# Fitting a helical minibinder to gluconokinase

How does a protein grip a surface where carboxylates and small polar groups lie among scattered hydrophobic side chains? Covering nonpolar atoms is usually favorable, but polar groups that lose their water need something in return. This is the problem that a site on gluconokinase from Gammaproteobacteria poses for an 80-residue minibinder.

Target sequence: MNYKIVVMGVSGCGKSSVASKIAERLSIPFVDGDDYHSEESIRKMSSGTPLTDEDRFSWLNRLNGIIKENDQLVLACSSLTPTYRDILRKGNPELRFVYLQGTLDVIWPRMSERSNHYFSGLDLLKSQFKTLIEPTEEEAIIIPIDQPVDDVVMQAVEQLSSIEMS

Starting binder: SRRRERERLRRFYVRIARRVYDTFMDKLEAGDLTKETADAMWQLMDRLFELLDLAGDKSEEARRIRESFFAAYDEFAAAN

Here is the predicted structure of the unmutated complex.
Amino acid sequence: MNYKIVVMGVSGCGKSSVASKIAERLSIPFVDGDDYHSEESIRKMSSGTPLTDEDRFSWLNRLNGIIKENDQLVLACSSLTPTYRDILRKGNPELRFVYLQGTLDVIWPRMSERSNHYFSGLDLLKSQFKTLIEPTEEEAIIIPIDQPVDDVVMQAVEQLSSIEMS
Amino acid sequence: SRRRERERLRRFYVRIARRVYDTFMDKLEAGDLTKETADAMWQLMDRLFELLDLAGDKSEEARRIRESFFAAYDEFAAAN
Repeated sequence: MNYKIVVMGVSGCGKSSVASKIAERLSIPFVDGDDYHSEESIRKMSSGTPLTDEDRFSWLNRLNGIIKENDQLVLACSSLTPTYRDILRKGNPELRFVYLQGTLDVIWPRMSERSNHYFSGLDLLKSQFKTLIEPTEEEAIIIPIDQPVDDVVMQAVEQLSSIEMS
Repeated sequence: SRRRERERLRRFYVRIARRVYDTFMDKLEAGDLTKETADAMWQLMDRLFELLDLAGDKSEEARRIRESFFAAYDEFAAAN
């Protein structure tokens, strides 16, 4: 009943929107992981420089601390690999993941619609799918996103409310 | 207050978006822009405007940066 939730998925899957709506429905705080990048990481990203594993680990450890400091929260964070999910989970045994599952065919039109007639981003999205190691049903609540956002939110809340540890 | 924090974050995101745009245009003018760098900046800018939309930003500066960046990106991508 105490909700500590990470909403995860590739770019463009709706993590922030779904996470904020889940938090609203549950009346608990919403935190967007992208608000917590260091100033140095923001400078790197602003100049097109990739973040290193050390940059990402530092960022994920900060998010881990935020999870520990809140009795309940919904956190938006891509969390594409088991290593990243393990960092968030360390010392947070109650943490649960909601994986927003979508295919390239579902997500790409949504991203390109925002940008209207942009050619690129597709390679970046493909790279995220290559990086993604999907959580299992034992690790995460898996919600398909090929449906209206309100149905995604409703299914997530319903499954979170009914979930029991096996 | 949460209102003051949201406004501070909104202004912060506009500042970052301006920095990304200025850096993109500087690299483009200097001939230093690679596809990898441009694509990384595109992804960051796309995310920044998602955050600004969620924060309810209506500033003219953000609108102009958004239009100018994505137009410049499209021209770069078509040429490369």

All structures here are computed, so every effect on binding is a prediction, not a measurement.

Initially, the binder's helix 1 lies against the target's Asp35, Ile42 and Ser46, helix 2 reaches from target Ser16 to Leu124, and helix 3 meets target Tyr118 and Ser120. Each step mutates the best design so far, called the working design, and is compared with it. Residues belong to the binder unless marked as the target's.

## Step 1

What does p.Trp42Asn + p.Asp46Gln + p.Leu54His + p.Asp74Phe do across helices 2 and 3? The modelled interaction gets weaker, and the starting design stays. Trp42 had rested on target Met111, Tyr118, Gly121 and Leu124, while Asp46 paired with target Arg114. Losing that ring and charge may matter, but the variant cannot be placed reliably.

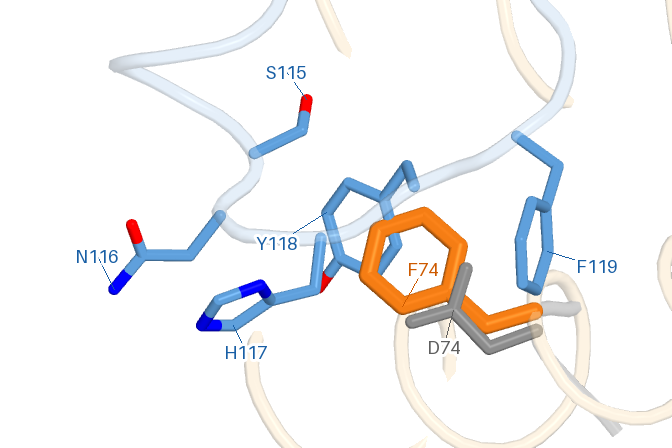
Mutation p.Asp74Phe overlaid on the earlier pose, with the old side chain gray, the new one orange and target Ser115 to Phe119 blue. These views use one predicted model apiece and draw its polar contacts as dashes; the text counts only contacts that most of the models share.

## Step 2

What if p.Val20Ala + p.Leu44Phe shrinks one side chain and enlarges another? The predicted gain is large, and both mutations carry forward. On helix 2, Leu44 touched only target Met45, whereas Phe44 spans target Ile42, Met45 and Ser46. On helix 1, Ala20 withdraws from that serine. The ring plausibly covers this partly hydrophobic patch better, perhaps with alanine making room, though neither mutation is tested alone.

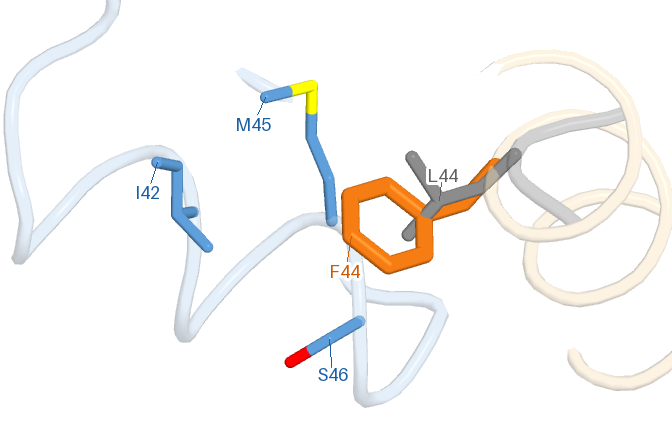
Mutation p.Leu44Phe beside target Ile42, Met45 and Ser46.

## Step 3

How does p.Lys27Gln + p.Met41Phe + p.Arg47Met fare, with two positive charges removed? It brings a large predicted loss and is dropped. Arg47, on helix 2, had formed salt bridges with target Asp32 and Asp34 and a hydrogen bond to target Ser16. Leaving those acids unpartnered is a possible cause, with no dependable structure to check.

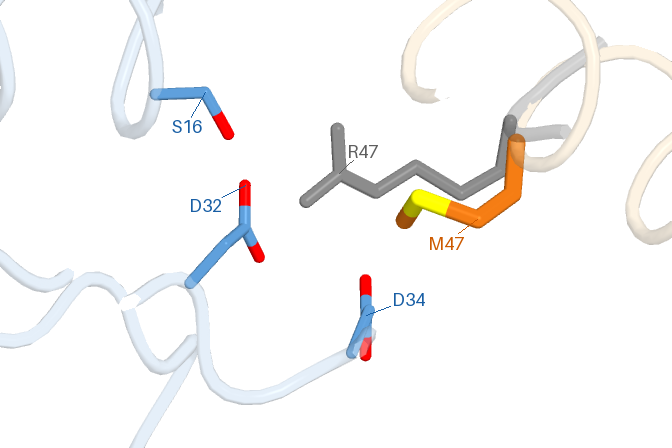
Mutation p.Arg47Met overlaid on the earlier pose near target Ser16, Asp32 and Asp34.

## Step 4

What about the conservative pair p.Thr23Asn + p.Trp42Tyr? The modelled interaction weakens, so neither is kept. Asn23 replaces packing against target Ser47 with a hydrogen bond, and Tyr42, like the tryptophan in the working design, only grazes the target. These contacts leave the loss unexplained.

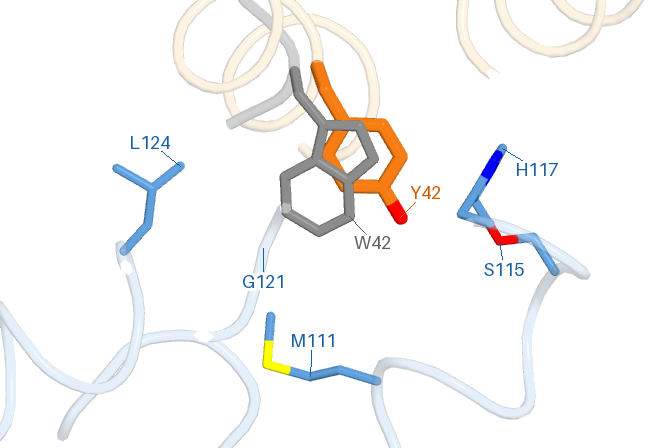
Mutation p.Trp42Tyr among target Met111, Ser115 and His117.

## Step 5

How does helix 2 respond to p.Met41His + p.Gln43Glu + p.Leu54Phe? The modelled interaction gets much weaker, and the working design stands. His41 adds a hydrogen bond to the target's Ser47 backbone, and Phe54 reaches target Ser16, Ser20 and Phe30. However, Arg47 loses its bond to target Ser16, and Glu43 puts a charge against target Leu124. Burying polar groups may cost more than the new contacts repay.

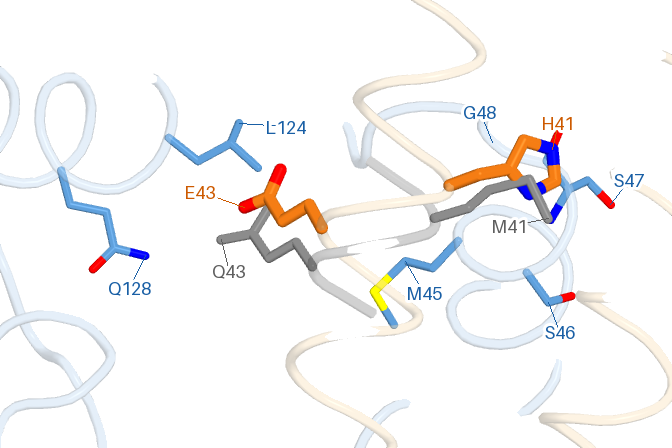
Mutations p.Met41His + p.Gln43Glu with target Ser47, Gly48 and Leu124.

## Step 6

Where does p.Arg2Ile + p.Tyr13Gly + p.Phe44Ser + p.Arg47Lys lead? To a large predicted loss, so it is discarded. No trustworthy placement emerges. Glycine cannot supply Tyr13's hydrogen bond to target Asp35, serine cannot match Phe44's coverage, and lysine offers fewer hydrogen bonds than arginine. Any of these could contribute.

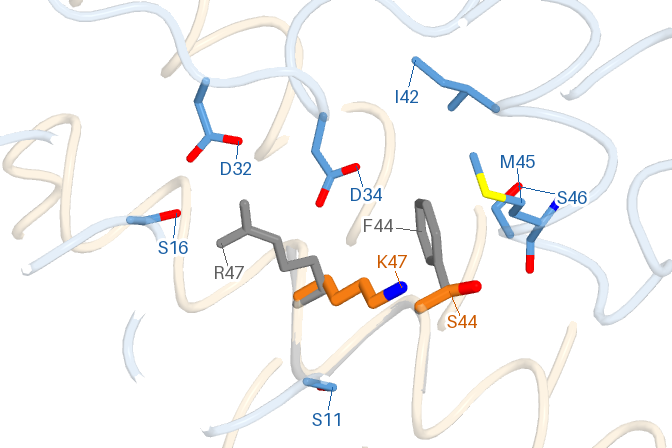
Mutations p.Arg47Lys + p.Phe44Ser overlaid on the earlier pose near target Asp32, Asp34, Ile42 and Met45.

## Step 7

What would you expect from p.Tyr13His + p.Leu51Tyr + p.Asp74Ser + p.Ala78Asp? The modelled interaction is far weaker, and nothing carries forward. His13 preserves the hydrogen bond to target Asp35. Tyr51 now leans on that aspartate, while Leu9 loses touch with it. Crowding a carboxylate with a neutral ring may be unfavorable.

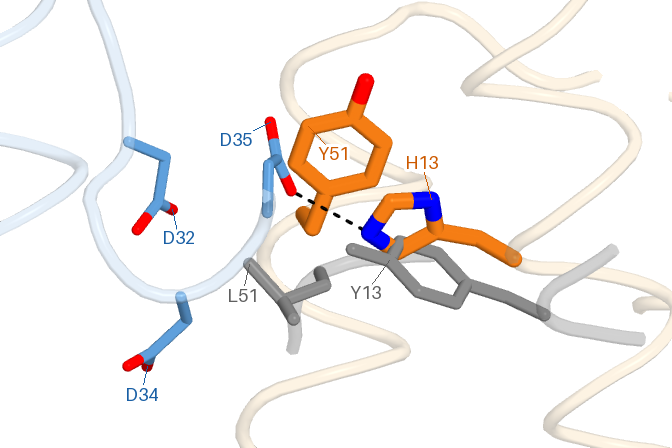
Mutations p.Leu51Tyr + p.Tyr13His beside target Asp32, Asp34 and Asp35.

## Step 8

And p.Tyr13His + p.Asp39Tyr + p.Asp74Gln + p.Ala77Gly, spread over all three helices? A large predicted loss rules it out. Tyr39 lies along target Ser120, Gly121 and Leu124 but gives up Asp39's hydrogen bond to the serine. His13 touches target Asp35 without bonding. Those missing bonds may contribute, as may glycine's tendency to loosen helices.

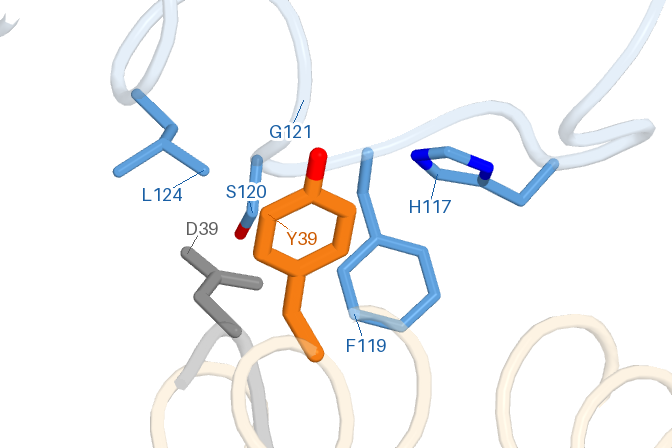
Mutation p.Asp39Tyr with target Ser120, Gly121 and Leu124.

## Step 9

What follows from p.Lys35Arg + p.Met41Asn on helix 2? The modelled interaction weakens sharply, and the pair is dropped. Arg35 gains a hydrogen bond to target Ser120, but Asn41 only skims target Ser47, where methionine had packed. Position 41 may need more nonpolar bulk.

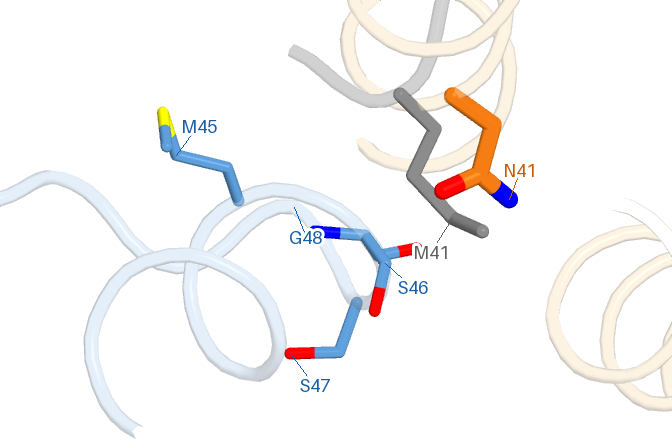
Mutation p.Met41Asn beside target Met45 to Gly48.

## Step 10

What if neighbors change together in p.Met41Tyr + p.Trp42Leu? The predicted loss is large, leaving the working design in place. Met41 had rested on target Ser47, while Trp42 brushed target Met111 and Ser115. The variant's position is too uncertain for contacts to explain the result.

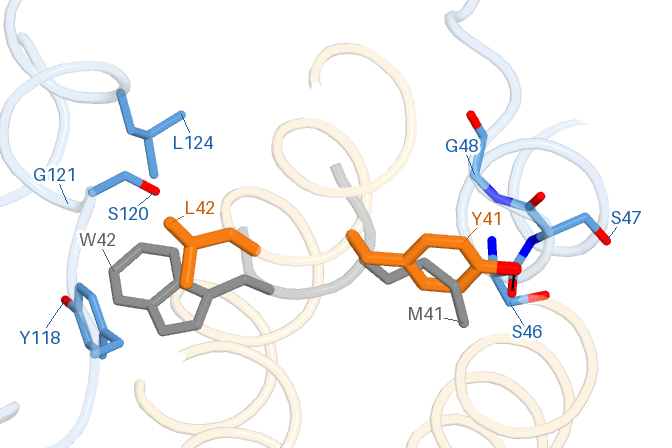
Mutations p.Met41Tyr + p.Trp42Leu overlaid on the earlier pose near target Ser47, Gly121 and Leu124.

## Step 11

How does p.Ala40Val + p.Leu51Arg + p.Leu54Phe fare along helix 2? The modelled interaction gets stronger, making this the working design. Val40 extends alanine's contact with target Gly48 to target Met45 and Pro50. Where the leucines hardly reached, Arg51 forms salt bridges with target Asp32 and Asp35, and Phe54 covers target Ser16, Ser20 and Phe30.

The binder shifts, and Arg47 lets go of target Ser16 and Asp32. Fuller packing and charge pairing probably compensate. Phe54 also appeared in step 5, so it does not guarantee a gain.

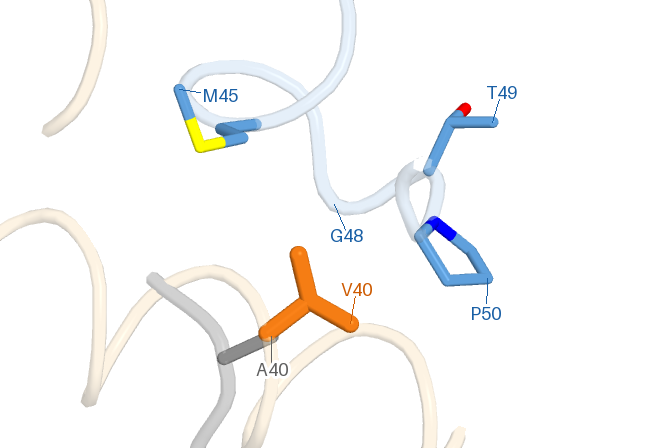
Mutation p.Ala40Val against target Met45, Gly48, Thr49 and Pro50.

## Step 12

What happens when p.Phe12Tyr + p.Trp42Ser + p.Phe44Ile + p.Phe70Leu replaces four aromatics? There is a large predicted loss, and none is kept. Trp42 had settled against target Met111, Gly121 and Leu124, Phe44 around target Met45, and Phe70 against target Ser115 and His117. Removing those rings probably strips away packing, although the new arrangement is unresolved.

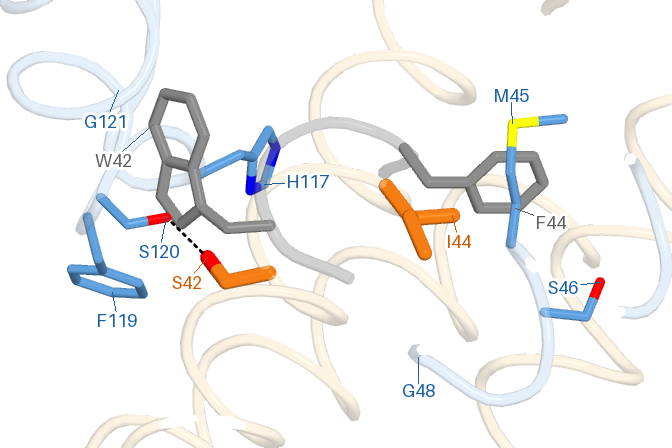
Mutations p.Phe44Ile + p.Trp42Ser overlaid on the earlier pose near target Met45, Ser46 and Gly121.

## Step 13

How does helix 3 respond to p.Glu67Met + p.Phe70His? The modelled interaction gets weaker, so both are set aside. Position 67 has no lasting target contact either way. His70 trades target Ser115 and His117 for Tyr118, and Glu50 loses touch with target Arg114. Disturbed packing in this region may be responsible.

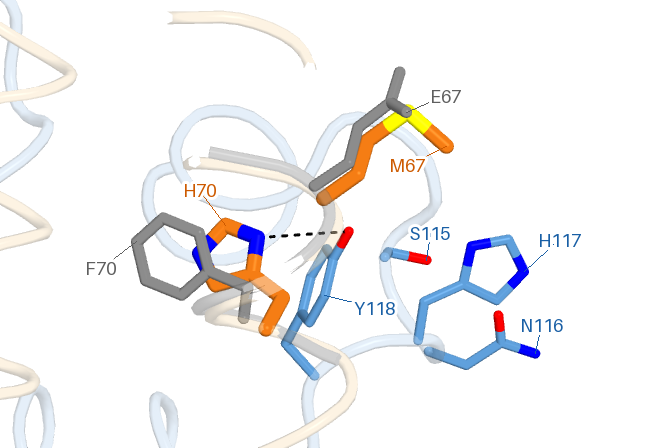
Mutations p.Phe70His + p.Glu67Met with target Ser115 to Tyr118.

## Step 14

What would you expect from p.Asp39Trp + p.Met41Phe + p.Trp42Tyr + p.Arg47Met? It gives a predicted gain, and all four join the working design. Trp39 extends from target Leu124 to Asp123, Phe41 retains methionine's contacts, and Tyr42 hydrogen-bonds to the target's Gly121 backbone. Met47 exchanges a salt bridge with target Asp34 for packing on that residue and target His37.

Three of these mutations appeared in the losses of steps 3 and 4. Perhaps Arg51 now serves the acidic patch, freeing position 47, but the individual contributions remain unknown.

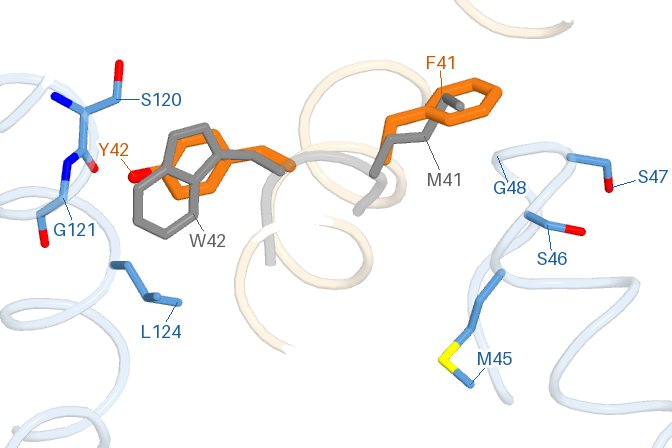
Mutations p.Trp42Tyr + p.Met41Phe with target Ser46, Ser47, Gly121 and Leu124.

## Step 15

What does the exchange p.Leu9Phe + p.Phe44Leu do? It weakens the modelled interaction and is dropped. Position 9 still touches target Asp35, but Leu44 no longer reaches target Ile42, and Tyr13 loses its bond to the target's Asp34 backbone. As in step 2, the ring's reach at position 44 appears useful.

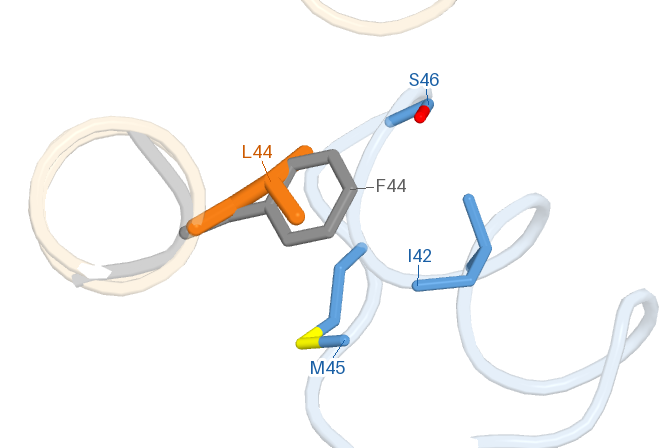
Mutation p.Phe44Leu beside target Ile42, Met45 and Ser46.

## Step 16

Where does p.Phe41Leu + p.Met47Arg + p.Phe54Leu take us? To a predicted loss, so the working design stays. Arg47 regains its salt bridge with target Asp34, but Leu41 loses target Ser47, and Leu54 loses target Ser20 and Phe30. The restored charge pair seemingly cannot offset the reduced coverage.

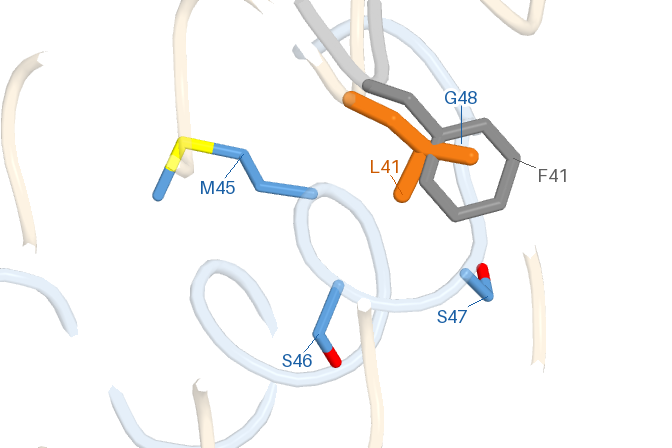
Mutation p.Phe41Leu beside target Met45 to Gly48.

## Step 17

What comes of p.Ile16Trp + p.Thr23Leu + p.Arg51Lys + p.Asp74Phe? The modelled interaction gets weaker, and the set is discarded. Trp16 and Leu23 add packing, and Lys51 keeps the salt bridges. Yet hydrogen bonds disappear between position 51 and target Ser16, position 74 and target Ser120, and Tyr13 and the target's Asp34 backbone. Those bonds may be worth more than the added bulk.

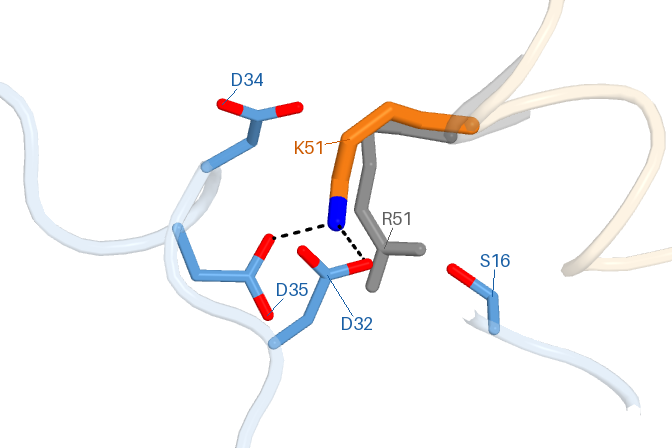
Mutation p.Arg51Lys among target Ser16, Asp32, Asp34 and Asp35.

## What does this target want?

The best design combines steps 2, 11 and 14, with a confidently modelled interface and a large predicted gain over the start.

Final binder: SRRRERERLRRFYVRIARRAYDTFMDKLEAGDLTKETAWVFYQFMDMLFERLDFAGDKSEEARRIRESFFAAYDEFAAAN

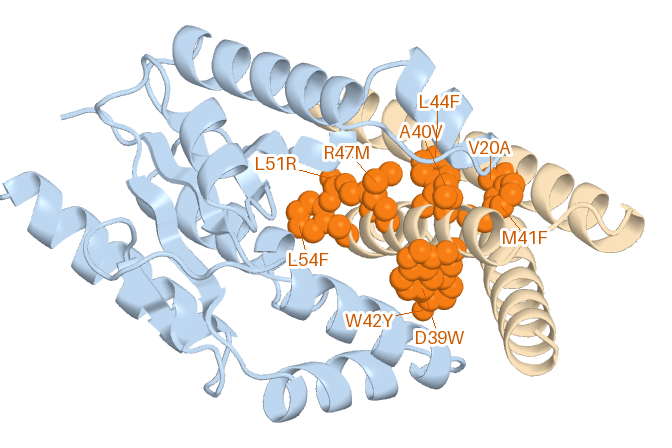
The final complex, with the target pale blue, the binder pale orange and side chains that differ from the start as orange spheres.

The predictions favor an interface carried mainly by helix 2, although every mutation was tested in combination. They favor phenylalanine at 44 over target Ile42 and Met45, valine at 40 against target Gly48 to Pro50, and nonpolar rings at 41 and 54, beside target Ser47 and Phe30 respectively. Aromatics at 39 and 42 cover target Leu124.

Among the polar contacts, they favor arginine at 51 facing target Asp32 and Asp35, with hydrogen bonds from Tyr13 to target Asp35 and from Asp74 to target Ser120. Methionine at 47 features in a gain only with Arg51 present.

They argue against smaller, nonaromatic side chains at 42 and 44, polar ones at 41, trading hydrogen bonds for bulk without checking the cost, and leaving the target's acidic patch without a positive partner.